The target is a helix-turn-helix DNA binding protein from Marvinvirus: MGADQYPEFKKITEPVFADVEAIVMMARDRYYLPLKAVERRVAAHLMHRSGMCYQEIAEVMRVRKRSVERYLEHPVPPIYDIDENGQRVSVSIETLTNMSVEVDTIAV

The starting design is a 73-residue minibinder: MSRREALEELRDEALEEIRELSRNLYEHARIEAARGELSIVEAVRMRRDERQLIYYTNVLIEVEERLRALEAA

Predicted structure:
Amino acid sequence: MGADQYPEFKKITEPVFADVEAIVMMARDRYYLPLKAVERRVAAHLMHRSGMCYQEIAEVMRVRKRSVERYLEHPVPPIYDIDENGQRVSVSIETLTNMSVEVDTIAV
Amino acid sequence: MSRREALEELRDEALEEIRELSRNLYEHARIEAARGELSIVEAVRMRRDERQLIYYTNVLIEVEERLRALEAA
């Protein structure tokens, strides 16, 4: 791509966006919804960090246990969200973990 | 490729994303008007699309400012 020649332009348009709200809903609330591959990998890592075993994760995600094994064998991919001003922000696994395990959520 | 050509590609990509997101948001509005509400999943997806539309609009604005700066130089 032309942007690859100009590092200053890559920052503008090449994020792998993930639906953080959807990921947290699955991981914290154990609510099934369709996720794309990168989102499923992140959700599996979050659920495993919260203490869920592979079989429990597979049941929440409606996938085979083998799929959960594959998700957890790979590092958490870099993901980005979009803040209220429309700006790209990097989302760390630590931030997602805190959102997924907190008892005092803002909205029910 | 030149800086101008790279920026023009980024502009075209942003416009394509904006077009697709606008179509999706129109469909969400049509569904809500017909049913009186969106499902939980539909609402989550709509909020995602709204944020991405703002993001790509900001990309387009930045790219056009950079293109204008190149032409002025």

The binder's first helix lies against target Y6, E8 and F9. Its second helix runs across nonpolar target residues, including I12, F17, M25, Y31 and I82, and past the acidic D19 and E21. All structures and shifts in binding here come from computation, with no measurement to confirm them. Each mutant is built on and compared with the reference, the best design so far.

Binder R51 rests against target I82, and binder E62 against target I12. Could R51N and E62Y cost the binder some of its grip on the target?

Yes, the predicted grip loosens sharply, and no reliable pose emerges. Asparagine may be too short to replace arginine, or tyrosine too bulky beside I12.

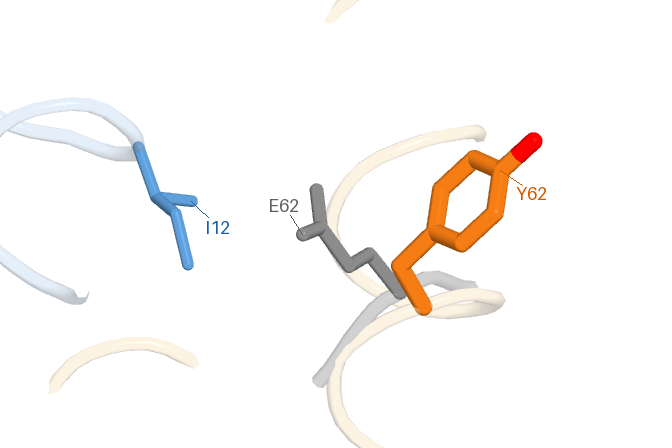
E62Y near target I12, overlaid on the reference pose, with the old side chain gray, the new one orange and the target blue. In every panel, a dashed line is a polar contact in that particular model; the text goes by what most predictions agree on, which may be fewer bonds.

Binder L7 touches target F9, while binder R47 forms a salt bridge with target E21. Will the target be bound less tightly after L7A and R47I?

Yes, far less tightly in the prediction. The new contacts are uncertain, but alanine would cover less of the aromatic ring, and isoleucine cannot pair with an acid.

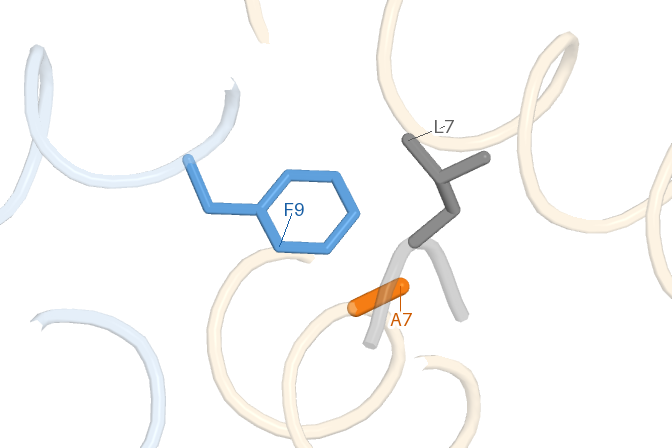
L7A beside target F9.

Binder R3 lies against target Y6, makes a backbone hydrogen bond to it and pairs with target E8. Binder E62 meets target I12. Is binding worse or better with R3L and E62R?

Predicted binding is worse, and the binder's placement is unclear. Losing the charge opposite E8 is a plausible cause, though E62R may contribute.

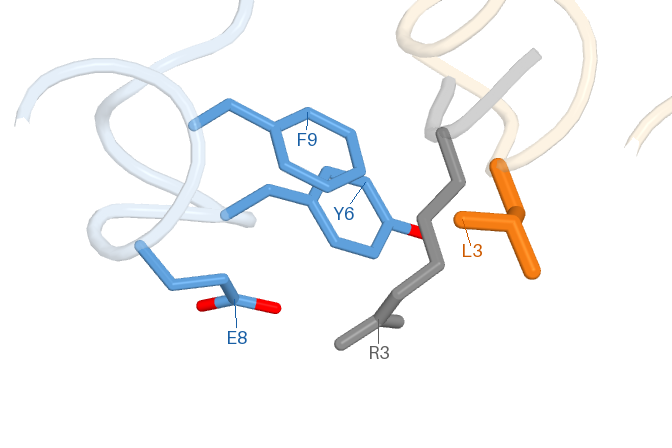
R3L with target Y6, E8 and F9.

Binder R51 and Q52 both lean on target I82. Could R51D and Q52M weaken the binder's hold?

Yes, the computed hold is much weaker, with no dependable structure to inspect. Aspartate would bring negative charge near target D81, so repulsion is a reasonable suspect.

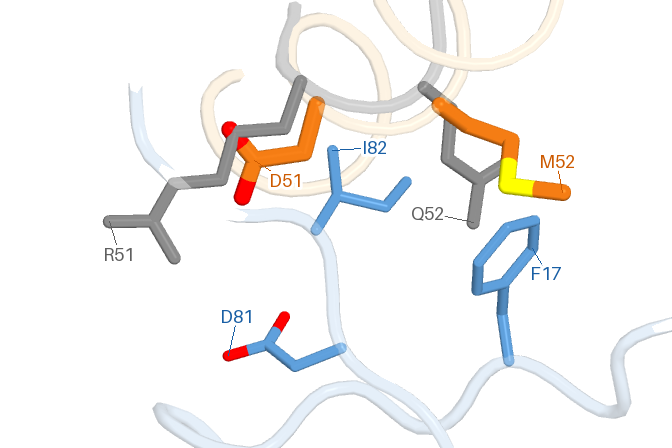
R51D and Q52M overlaid on the reference pose, with target F17, D81 and I82.

Binder V44 sits against target E21 and A22, whereas binder L25 has no lasting target contact. Will the target be held less tightly after L25F and V44R?

Yes, it is expected to be held far less tightly, and the pose is unresolved. Arginine may crowd a spot that fits valine, despite the nearby acid, or phenylalanine may disturb the binder's own packing.

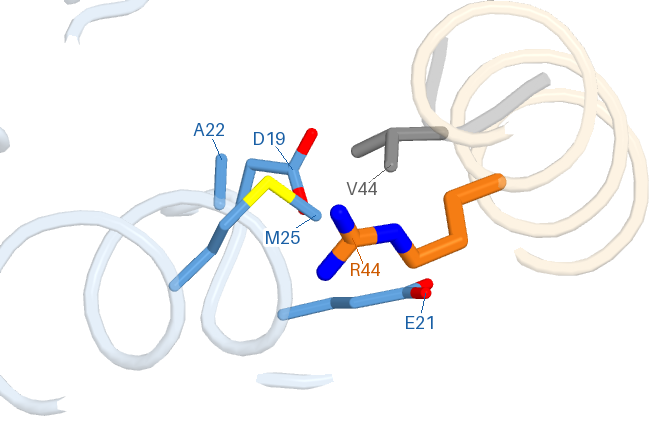
V44R overlaid on the reference pose, with target D19, E21, A22 and M25.

Binder M1 touches target G2 and makes backbone hydrogen bonds to target Q5 and Y6. Binder Y55 lies against target F17 and I82. Does binding get worse or better with M1S and Y55L?

It gets much worse in the model, which finds no convincing arrangement. Leucine probably cannot span the two nonpolar partners as the tyrosine ring does.

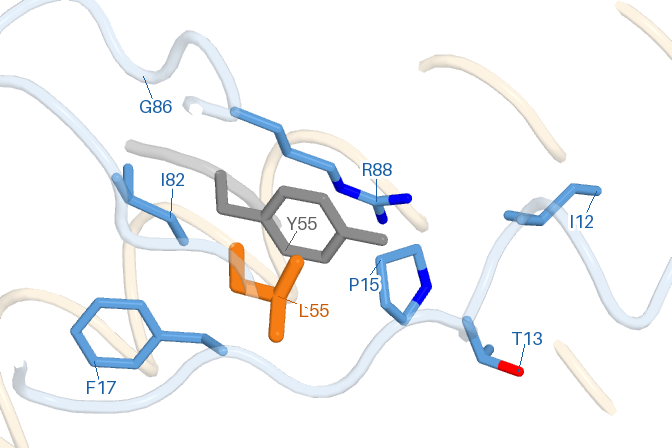
Y55L among target residues including F17, I82 and G86.

Binder A6 nestles against target Y6 and F9, and binder R66 also reaches F9. Could A6I and R66Q loosen the grip?

Yes, the modelled grip loosens greatly. With no trustworthy pose, one possible explanation is that isoleucine needs more room than the two rings allow.

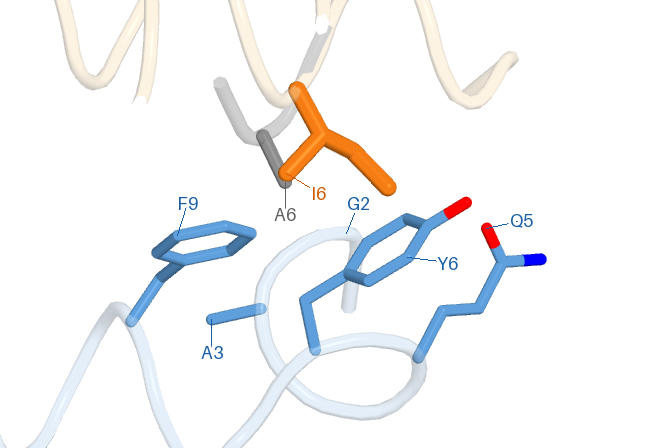
A6I with target G2, A3, Q5, Y6 and F9.

Binder I54 touches target G86, and binder R66 touches target F9. Will the target be bound less tightly after I54L and R66Q?

No, the prediction is tighter binding, and this mutant becomes the reference. L54 meets target N85 as well as G86, while Q66 keeps no regular contact. Leucine branches farther from the backbone and may fit this stretch better. The result also suggests, without proving it, that A6I is the trouble in the previous mutant.

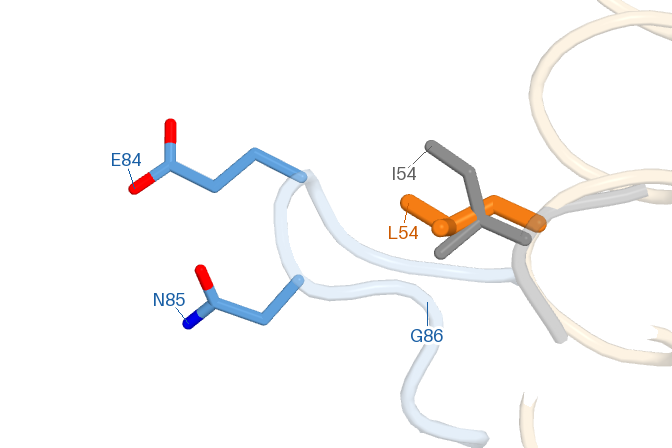
I54L beside target E84, N85 and G86.

Binder R47 pairs with target E21, and binder R48 lies along target D19. Is binding worse or better with R47F and R48L?

Computed binding is far worse, and the complex is poorly defined. Two positive side chains facing acids become nonpolar, which likely removes useful attraction.

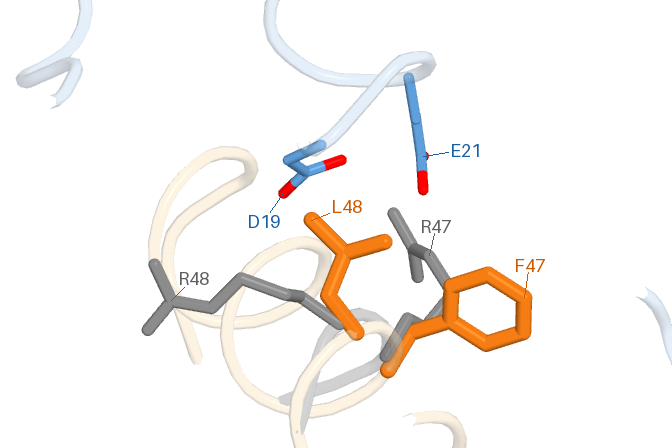
R47F and R48L overlaid on the reference pose, with target D19 and E21.

Binder A6 touches target Y6 and F9. In this reference, binder R51 forms salt bridges with target D19, E21 and D81 and rests on I82. Could A6L and R51F cost the binder some grip?

Yes, a great deal of its predicted grip, leaving no clear pose. Phenylalanine cannot replace those salt bridges, and leucine may overfill position 6.

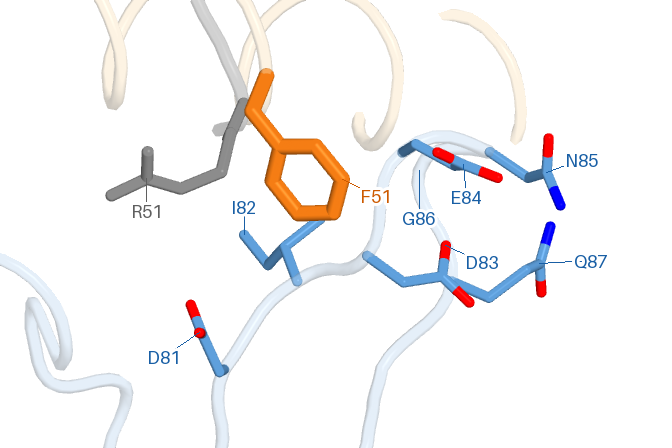
R51F overlaid on the reference pose, with target D81 through Q87.

Binder S2 only grazes target Y6, and binder Y56 just brushes target F17. Will the target be held less tightly after S2A and Y56L?

Yes, far less tightly by prediction, and the binder cannot be placed with confidence. Such light contacts do not explain so large a loss.

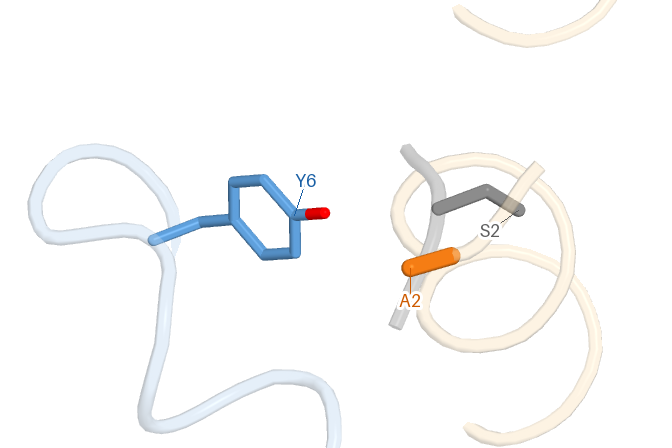
S2A beside target Y6.

Binder R3 engages target Y6 and E8, while binder Y55 spans target F17 and I82. Is binding worse or better with R3F and Y55L?

It is predicted to be far worse, again without a reliable pose. Both positions have now appeared in two losing mutants, which is consistent with a need for charge at 3 and a ring at 55, though neither is tested alone.

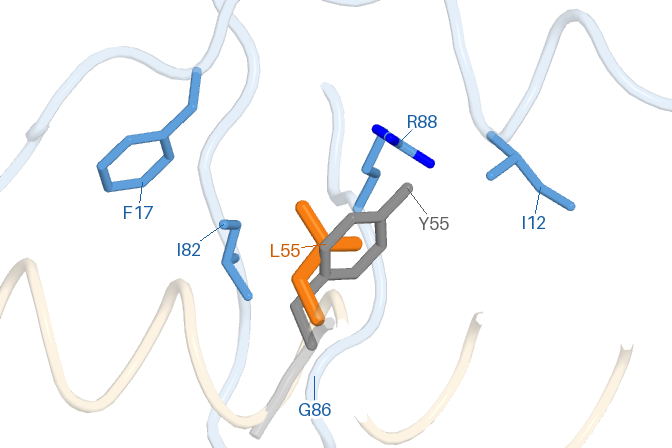
Y55L with target I12, F17, I82, G86 and R88.

Binder L10 currently touches target F9 and I12, and binder Q52 touches target I82. Could L10I and Q52H weaken the hold?

No, the modelled hold tightens, and both changes pass into the reference. I10 meets target A3 and F9, and H52 adds target F17 to I82. Elsewhere, binder R3 gains target F9, and binder R51 gains target D83 and a hydrogen bond to the I82 backbone, while binder N58 loses its bond to the backbone of target N85. The histidine ring may suit the nonpolar patch better than glutamine, but either change could drive the gain.

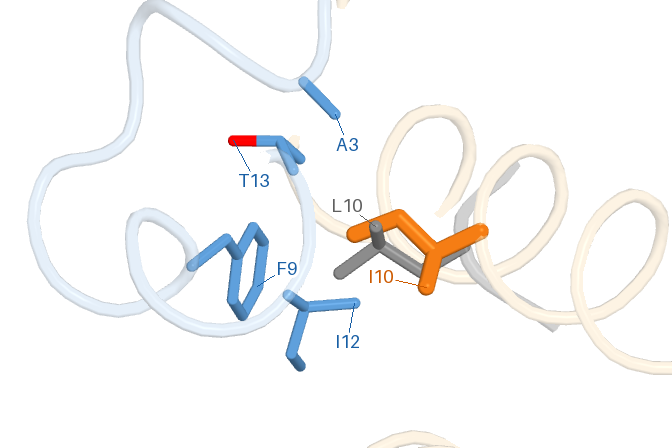
L10I with target A3, F9, I12 and T13.

Binder R47 makes its salt bridge to target E21, and binder V63 has no consistent target partner. Will the target be bound less tightly after R47V and V63T?

Yes, much less tightly in the calculation, with the geometry left uncertain. The missing charge pair is a likely cause, although a polar threonine could also unsettle the binder's helix.

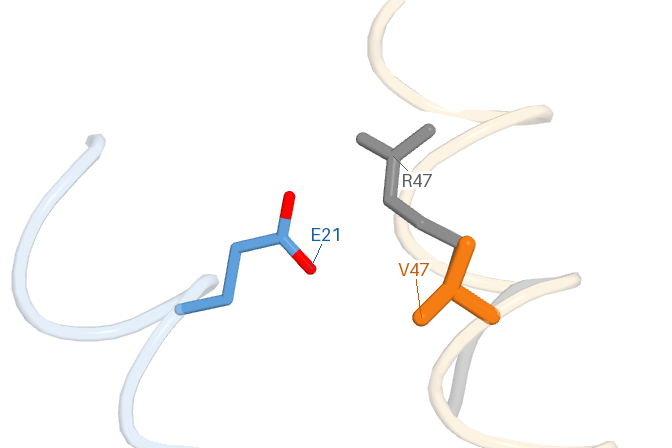
R47V overlaid on the reference pose, beside target E21.

Binder V41 fits against target Y31 and L33, and binder R47 pairs with target E21. Does binding get worse or better with V41A and R47K?

Predicted binding gets far worse, and no firm pose is found. Lysine keeps the positive charge, so charge at 47 is not enough to protect this mutant. Arginine's reach and shape may matter, or alanine may leave a gap at Y31 and L33.

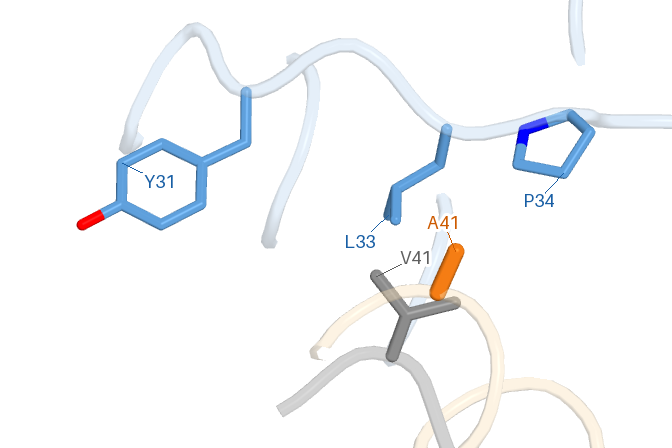
V41A with target Y31, L33 and P34.

Binder E50 and L53 sit on the second helix, neither in sustained contact with the target. Could E50K and L53H loosen the grip?

No, the computed grip tightens, making this mutant the reference. Neither new side chain settles against the target, so contacts do not account for the gain. Trading a negative charge for a positive one might help at a distance from this acidic surface.

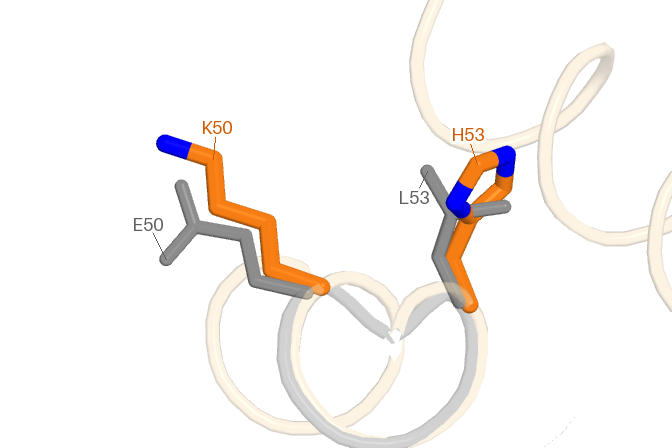
E50K and L53H, with no target residue near enough to be drawn.

Binder A6 now touches target A3, Y6 and F9, and binder I10 touches target A3, F9 and T13. Will the target be bound less tightly after A6V and I10V?

No, about equally tightly in the prediction, so the reference stays. V6 keeps A3 and Y6, and V10 keeps only F9. Binder M1 also loses its contact with target G2 and its backbone bond to Y6. Position 6 apparently tolerates modest growth, at least when position 10 shrinks.

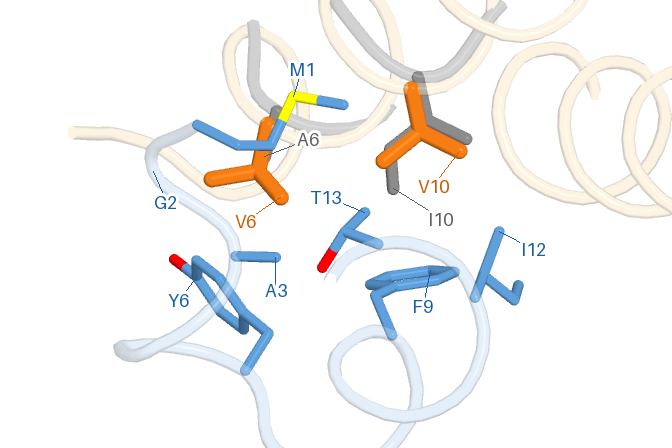
A6V and I10V among target residues including A3, Y6, F9 and T13.

The best design carries L10I, E50K, Q52H, L53H, I54L and R66Q, and is predicted to bind far better than the start: MSRREALEEIRDEALEEIRELSRNLYEHARIEAARGELSIVEAVRMRRDKRHHLYYTNVLIEVEEQLRALEAA

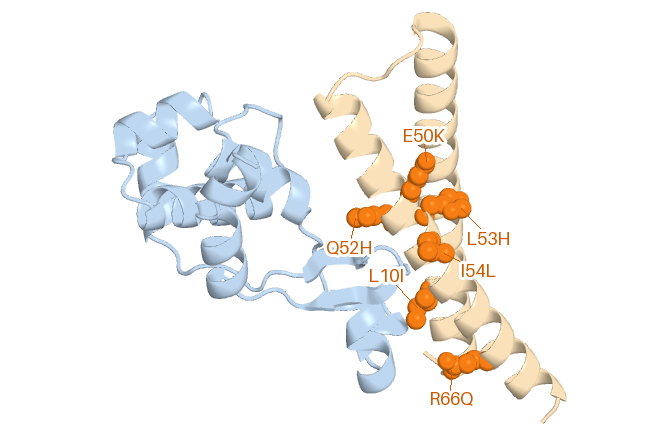
The whole final complex, with the target pale blue, the binder pale orange and side chains that differ from the start as orange spheres.

Because all changes come in pairs, the preferences at single positions are inferences. On the binder's first helix, the predictions favor arginine at 3 opposite target E8, a small side chain at 6, and branched nonpolar residues at 7 and 10 around target F9. On the second helix, they favor compact nonpolar residues at 41, against target Y31 and L33, and at 44, against target A22 and M25. Arginines at 47, 48 and 51 suit the target's acidic D19, E21 and D81. Rings at 52 and 55 suit target F17 and I82, and leucine at 54 suits target N85 and G86. Just off the interface, lysine at 50 with histidine at 53 is also favored.

The predictions argue against removing the arginines that face target acids, putting large side chains at 6 or 44, and trimming the nonpolar contacts at 7, 41 or 55. Even lightly engaged positions such as 2 and 56 should not be assumed free to change.